Engineer: A tryptophan just ahead of a Cys-Gly-Pro-Cys motif marks this site on a TlpA family protein disulfide reductase from Streptomyces. The binder is an 88-residue miniprotein.

The target sequence is MKEGERPPAPDFSGTTLEGRTVHLSDYRGEVVVVNAWASWCGPCRIEAPELKKIQQRWKSRGLQVLGIDHDNNRADALAFQHDHHLGYPSLHDPSGRQALKLPHGLVNPQSLPFTIVVDEDGRIAAAQMGAVTATALRKAVTPLLRAAGKTPAAS

The starting binder is GEDENEFVIIDEEVDSFEIFLRIYKQNKRNYEMYLNERRSLNKGGLTPRQEEYYKAMEEYFREFERRYHRVVRRYRRRRRRRRRRRRR

The two are predicted to dock like this:
């Protein structure tokens, strides 16, 4: 049936800022928060601590944050990642090709930031354009973590 | 309060037209935020990269708004046709 069925997420794939190969499909069984950002993006700077809070709180409880970096210059992206203590991997995507794979109209793929939440089966369960807060992220991921048999947000 | 800066949830129990309306509202709010951001930065002039970025935002939102109006018109026509079929 088609009543709000979650579309499959693209298998975002490529090289992280550190040079490691990653595929979104490597995280099946986890809830994945995919966040598009760039070092020159003001609202991305504002939301970075909020994403860090979610990663730190849920790291061992079935949640993974995966960044998609839109910087042309890898060094600028690495500096941002270091300066803001991002504790999660980011794909380097200067071409913007990863975001173009998203279902049409879900988010503006050229906008920054945007965040999608991918459920344990690799389907898109939520989307937000603009800076996120830890509160909004928690609301979006908690039902998915419960459905996946993970620890509820008791703490 | 209104939930103006929250995720659009893709839920099997929510009508697809309602999800579409929530996505539109998010896109419109996001565009308004970018207009404010652009205005704030304009005192020193925008870099070429910033100019490209904001031009892309404007082009995307204008196309999305045209699509929104088409979808809403189709939805309203379908509702009118169904109401007429039910009358005696």
């Amino acid at each position: 049936m088609k009543e709000g069925e979650r579309p499959p997420a693209p298998d975002f794939s490529g090289t992280t800022l550190e040079g490691r190969t990653v595929h979104l499909s490597d995280y099946r069984g986890e809830v994945v928060v995919v966040n598009a950002w760039a070092s020159w993006c003001g609202p991305c700077r504002i939301e970075a601590p909020e994403l860090k809070k979610i990663q730190q709180r849920w790291k061992s409880r079935g949640l993974q944050v995966l960044g998609i970096d839109h910087d042309n210059n890898r060094a600028d992206a690495l500096a941002f990642q270091h300066d803001h203590h991002l504790g999660y991997p980011s794909l380097h995507d200067p071409s913007g090709r990863q975001a173009l794979k998203l279902p049409h109209g879900l988010v503006n793929p050229q906008s920054l930031p945007f965040t999608i939440v991918v459920d344990e089966d690799g389907r898109i369960a939520a989307a937000q354009m603009g800076a996120v807060t830890a509160t909004a992220l928690r609301k979006a991921v908690t039902p998915l973590l419960r459905a996946a048999g993970k620890t509820p947000a008791a703490s | 309060g209104e939930d103006e800066n929250e995720f659009v949830i893709i839920d099997e129990e929510v009508d697809s037209f309602e999800i579409f309306l929530r996505i539109y509202k998010q896109n419109k709010r996001n565009y308004e935020m970018y207009l404010n951001e652009r205005r704030s930065l304009n005192k020193g002039g925008l870099t070429p990269r910033q100019e490209e970025y904001y031009k892309a935002m404007e082009e995307y939102f204008r196309e999305f708004e045209r699509r929104y109006h088409r979808v809403v018109r189709r939805y309203r026509r379908r509702r009118r046709r169904r109401r007429r079929r039910r009358r005696r």

How do they meet?

Analyst: Every structure and outcome here is a computed prediction, with no assay behind it. The binder's N-terminal loop runs along the target strand from Ala125 to Gln128. Its first helix lies against target Met129 and Ser111, and its second reaches that tryptophan, Trp40, and the loop from Val107 to Leu112. Each candidate is compared with the parent sequence, the best design so far.

Engineer: What happens with the binder substitutions I10T, Y34F and Y60E together?

Analyst: That candidate is expected to be a much weaker binder. In the parent, loop residue Ile10 rests against target Arg6, Pro7, Ile124 and Ala125, while helical Tyr34 and Tyr60 hydrogen-bond to the target backbone at Leu112 and Val107. The substitutions shrink a hydrophobic side chain, remove a hydroxyl and swap a ring for a charge. No reliable bound arrangement emerges, and this candidate cannot separate their effects.

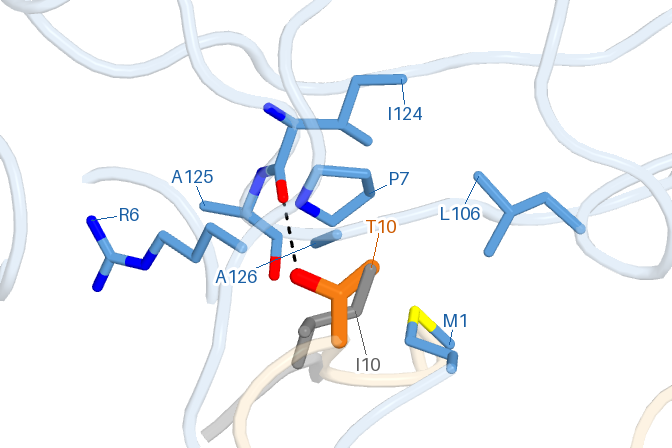
I10T near target Arg6, Pro7, Ile124 and Ala125, with the old side chain gray, the new one orange and target residues blue. Only one of the repeated predictions is pictured each time, with dashes for its possible hydrogen bonds; the text goes by what most predictions agree on, which may be fewer bonds.

Engineer: And E12D, Q26E and Y53N?

Analyst: A much weaker binder is expected, with no dependable placement on the target. Binder Glu12 only grazes the target's N-terminus, but Gln26 in the first helix hydrogen-bonds to the backbone of target Met129, and Tyr53 in the second covers target Trp40 and Ser111. Glutamate lacks glutamine's donor group and asparagine lacks the ring, so either could be responsible.

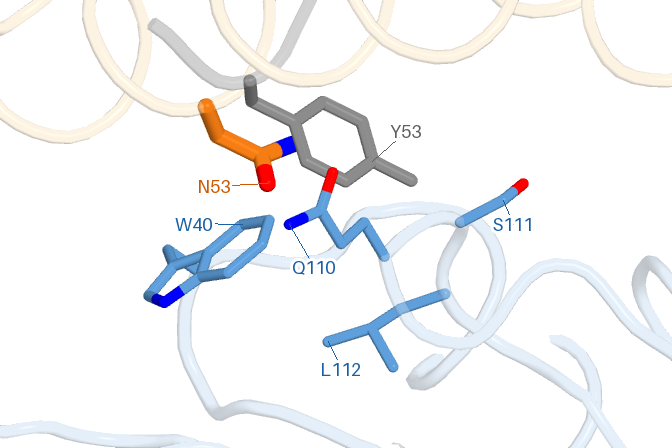
Y53N beside target Trp40, Ser111 and Leu112.

Engineer: What about E37D, in the first helix?

Analyst: It is expected to be a weaker binder. The binder's glutamate just brushes target Pro43, and the shorter aspartate keeps no lasting contact. So small a loss explains little, though aspartate's poorer fit to helices may contribute.

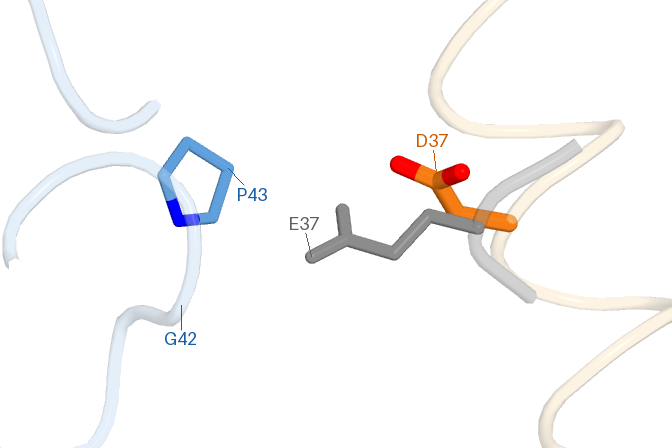
E37D near target Gly42 and Pro43.

Engineer: How does R49P fare, in the second helix?

Analyst: This candidate is also expected to bind more weakly. Binder Arg49 skims target Asn72, whereas proline has no stable contact. In the binder's loop, Asn5 gains a backbone hydrogen bond and Ile10 loses one. Proline may disturb the helix, but the contacts give no clear cause.

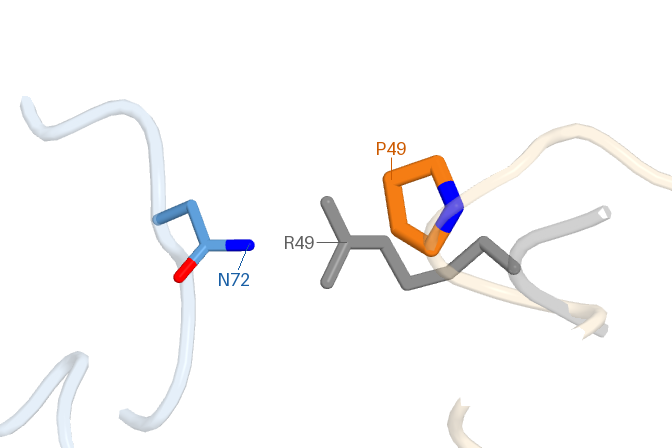
R49P near target Asn72.

Engineer: What does E6Q do in the binder's loop?

Analyst: Predicted binding is about the same. Binder Glu6 forms a salt bridge with target Lys139, and neutral glutamine only glances off Lys139 and Gln128. The bridge apparently adds little, as is common where water competes for the charges.

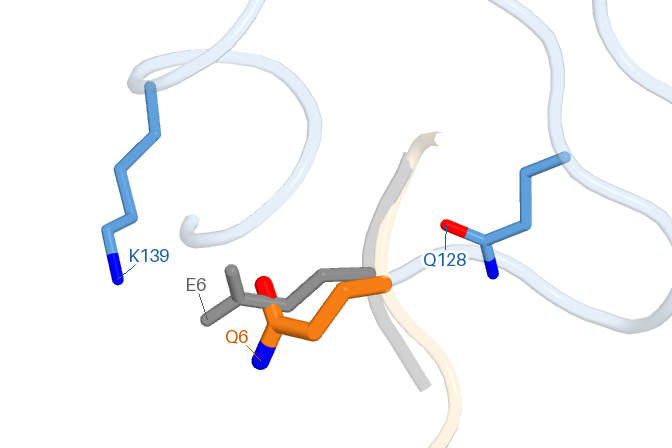
E6Q beside target Gln128 and Lys139.

Engineer: Suppose V8F, D11E and R67K come together.

Analyst: The result is expected to be a far weaker binder, and it has no trustworthy bound position. Binder Val8 pairs backbone to backbone with target Ala127, while Asp11 and Arg67 make only faint contacts. A bulky ring might disrupt that pairing, and the other two substitutions are conservative, but none is isolated here.

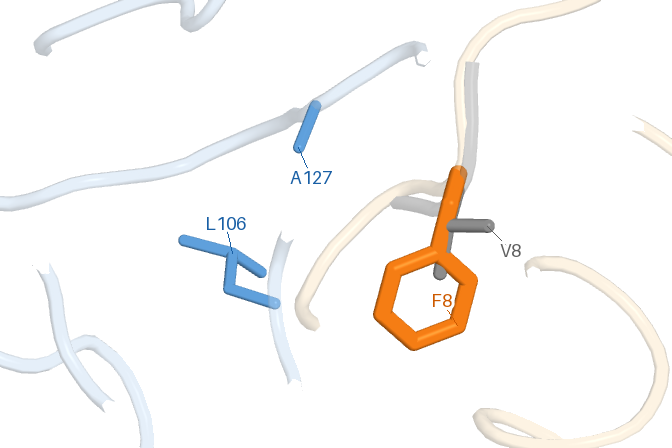
V8F near target Leu106 and Ala127.

Engineer: What about I10T alone?

Analyst: By itself it is expected to make a much weaker binder. Binder Ile10 combines backbone hydrogen bonds to target Arg6 and Ala125 with side-chain packing around Pro7 and Ile124. With threonine, the complex cannot be placed reliably. Threonine keeps the branched shape, so the likely loss is hydrophobic bulk. This substitution could account for the earlier result with Y34F and Y60E, leaving their effects unknown.

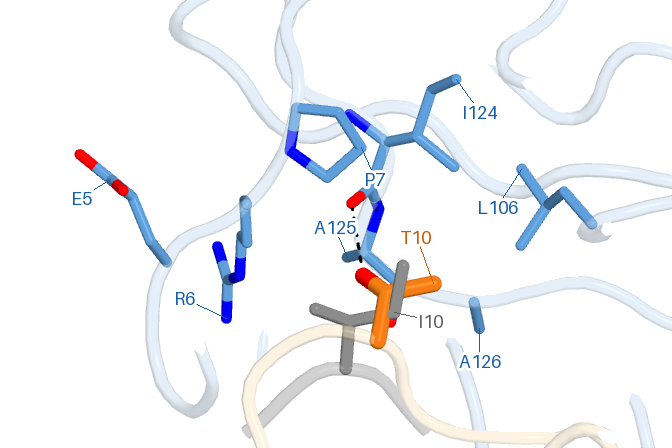
I10T among target Arg6, Pro7, Ile124 and Ala125.

Engineer: And R67L, in the second helix?

Analyst: No real change in binding is expected. Binder Arg67 lightly touches target His104 and Gly105, and leucine holds no contact, while binder Arg49 gains a hydrogen bond to the backbone of target His70. The arginine at 67 seems dispensable.

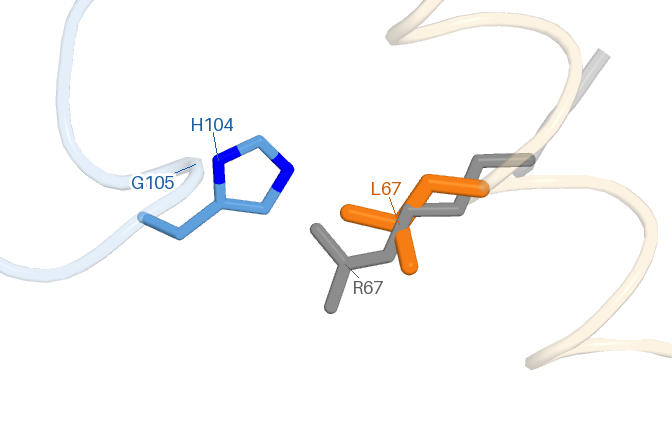
R67L near target His104 and Gly105.

Engineer: What does E6D give?

Analyst: It is expected to bind about as well as the parent. Aspartate keeps the charge but loses the bridge to target Lys139, merely brushing Gln128 and Ala136. Both substitutions at binder position 6 thus give up that bridge without evident cost.

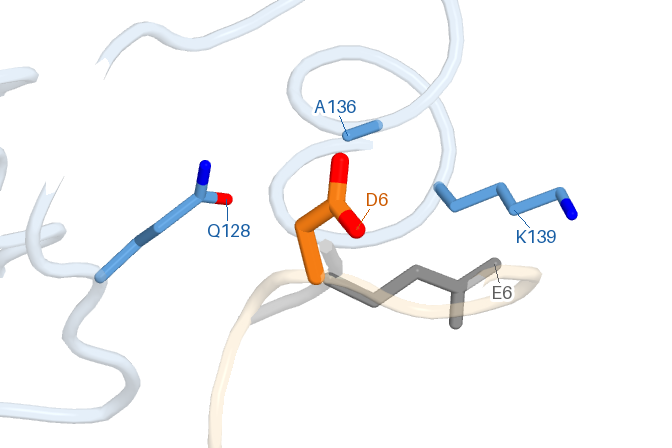
E6D near target Gln128, Ala136 and Lys139.

Engineer: How about E12D, V14T and R67Q?

Analyst: Expected binding stays level. In the binder's loop, Asp12 still grazes target Gly4, Thr14 loses valine's faint contact there, and Ile10 slips off target Ile124. Binder Gln67 gains a hydrogen bond to target His104. Since E12D is tolerated here, Q26E or Y53N probably caused the earlier drop.

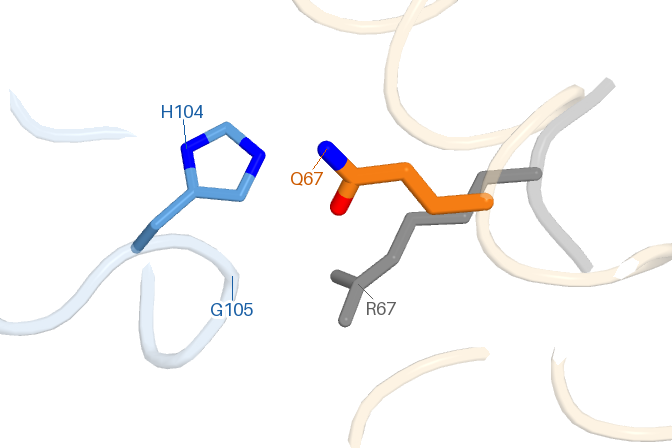
R67Q beside target His104 and Gly105.

Engineer: What comes of N27Q, in the first helix?

Analyst: This one is expected to be a stronger binder, and it becomes the parent sequence. Binder Asn27 simply lies against target Met129. Glutamine, one carbon longer, keeps that contact, adds target Val107 and hydrogen-bonds to the backbone of Gly105, so reach is the likely advantage. Binder Asn30 also gains a hydrogen bond to target Ser111, and binder Ala56 meets target Gln110, although binder Tyr34 loses its bond to target Leu112.

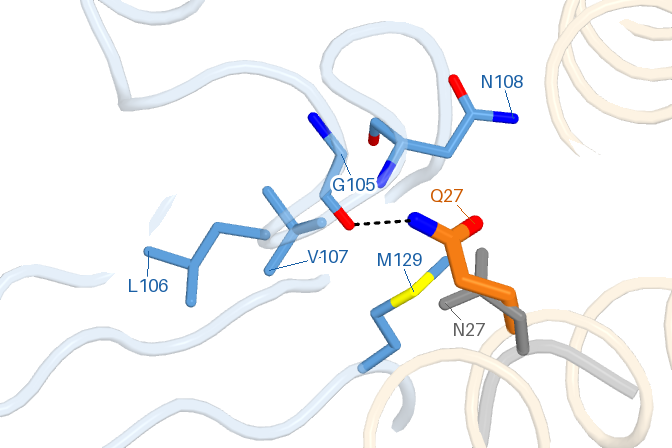
N27Q among target Gly105, Val107 and Met129.

Engineer: And M57W, in the second helix?

Analyst: A weaker binder is expected. Binder Met57 sits against target Ser111, and tryptophan extends to Asn108 and Met129 as well. However, binder Ile23 loses target Leu106, and binder Asn30 loses its bond to Ser111. The large ring may push its neighbors out of position.

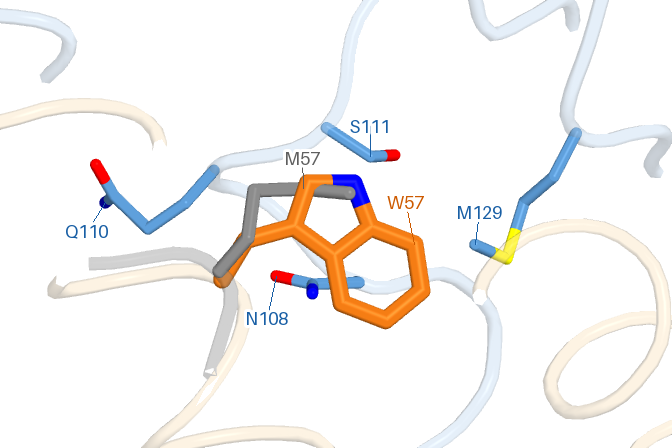
M57W among target Asn108, Ser111 and Met129.

Engineer: What about I23L, in the first helix?

Analyst: The candidate is expected to be a stronger binder and takes over as the parent sequence. Both side chains lean on target Leu106. The new contacts arise elsewhere: the backbone of binder Met57 hydrogen-bonds to target Asn108, and binder Tyr60 meets target His104. Leucine suits helices better than isoleucine and may help both helices settle.

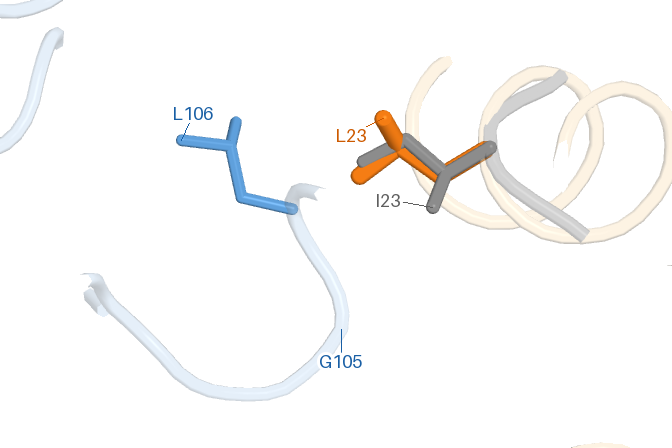
I23L beside target Gly105 and Leu106.

Engineer: What happens with M57F?

Analyst: It is expected to be a weaker binder. Phenylalanine keeps the backbone bond to target Asn108 and the contact with Gln110, but trades packing against Ser111 for Asn108. Taken with tryptophan, this suggests that flexible methionine fits this polar loop better than a rigid ring.

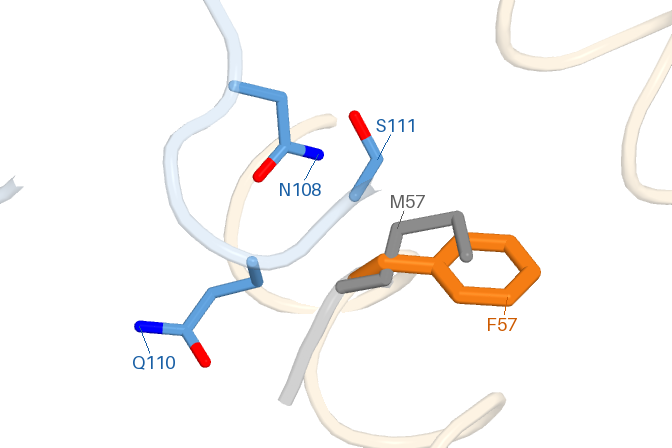
M57F among target Asn108, Gln110 and Ser111.

Engineer: And Y34Q, E37I and R67E together?

Analyst: Together they are expected to give a stronger binder, and all three enter the parent sequence. Binder Tyr34 and Glu37 have no persistent contacts in the outgoing parent. Gln34 restores a hydrogen bond to the backbone of target Leu112, and Ile37 sets a nonpolar side chain against the ring of target Pro43. Binder Glu67 hydrogen-bonds to target His104, as arginine does by this stage. Binder Ile10 loses its bond to target Arg6, and binder Tyr60 lets go of target His104 and Gly105. The new contacts plausibly outweigh those losses, but no single substitution can take the credit.

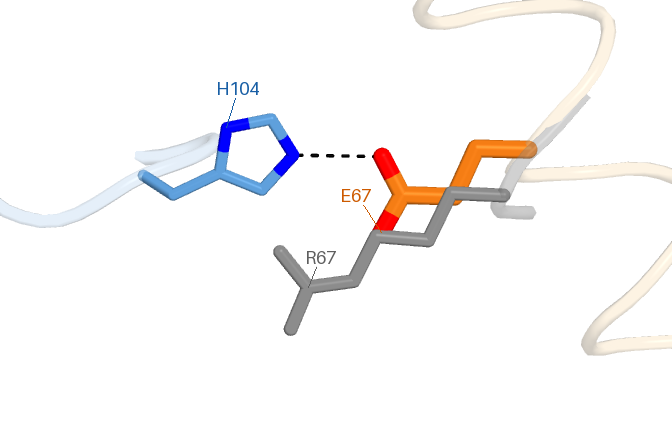
R67E beside target His104.

Engineer: What does E12N do?

Analyst: Binding is expected to be essentially unchanged, so the parent stays. Binder Glu12 now pairs its backbone with target Gly4. Asparagine gives that up and only grazes target Glu5, while binder Ile10 regains its bond to target Arg6, perhaps compensating.

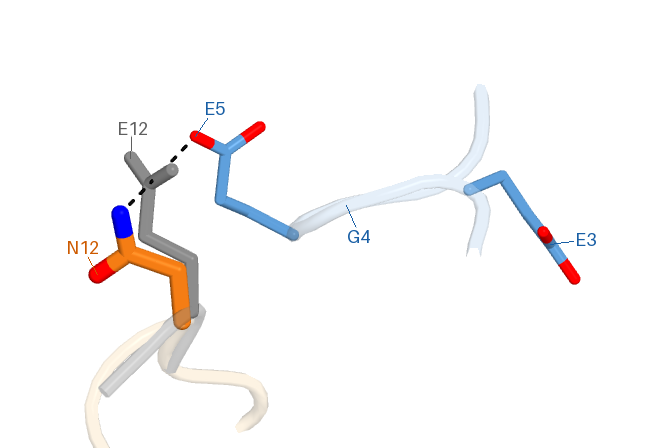
E12N near target Glu3, Gly4 and Glu5.

Engineer: Which design is best overall?

Analyst: The one carrying I23L, N27Q, Y34Q, E37I and R67E. It is expected to be a much stronger binder than the starting design, and its interface is predicted with confidence.

Its sequence is GEDENEFVIIDEEVDSFEIFLRLYKQQKRNYEMQLNIRRSLNKGGLTPRQEEYYKAMEEYFREFEREYHRVVRRYRRRRRRRRRRRRR

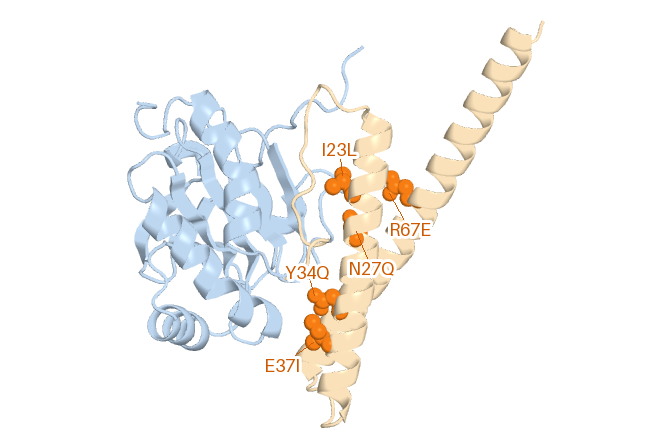
The final complex, with the target pale blue, the binder pale orange and side chains that differ from the start as orange spheres.

Engineer: So what does this target want from a binder?

Analyst: The predictions favor an extended segment paired with the target strand through binder Phe7, Val8 and Ile10. Phe7, never varied, lies among target Val117, Val132, Leu137 and their neighbors, and position 10 appears to need hydrophobic bulk.

In the first helix, they favor leucine at 23 against target Leu106, and amides at 26, 27, 30 and 34 that hydrogen-bond to the target's loops, mostly to backbone. Nonpolar Ile37 against target Pro43 belongs to the favored combination. In the second helix, they retain Tyr53 against target Trp40 and Tyr60 against target Pro109, with flexible methionine at 57.

Binder positions 6, 12 and 67 look tolerant. The predictions disfavor threonine at 10, aspartate at 37, proline at 49 and aromatic rings at 57. V8F, Q26E and Y53N also warrant caution, though each appears only alongside other substitutions.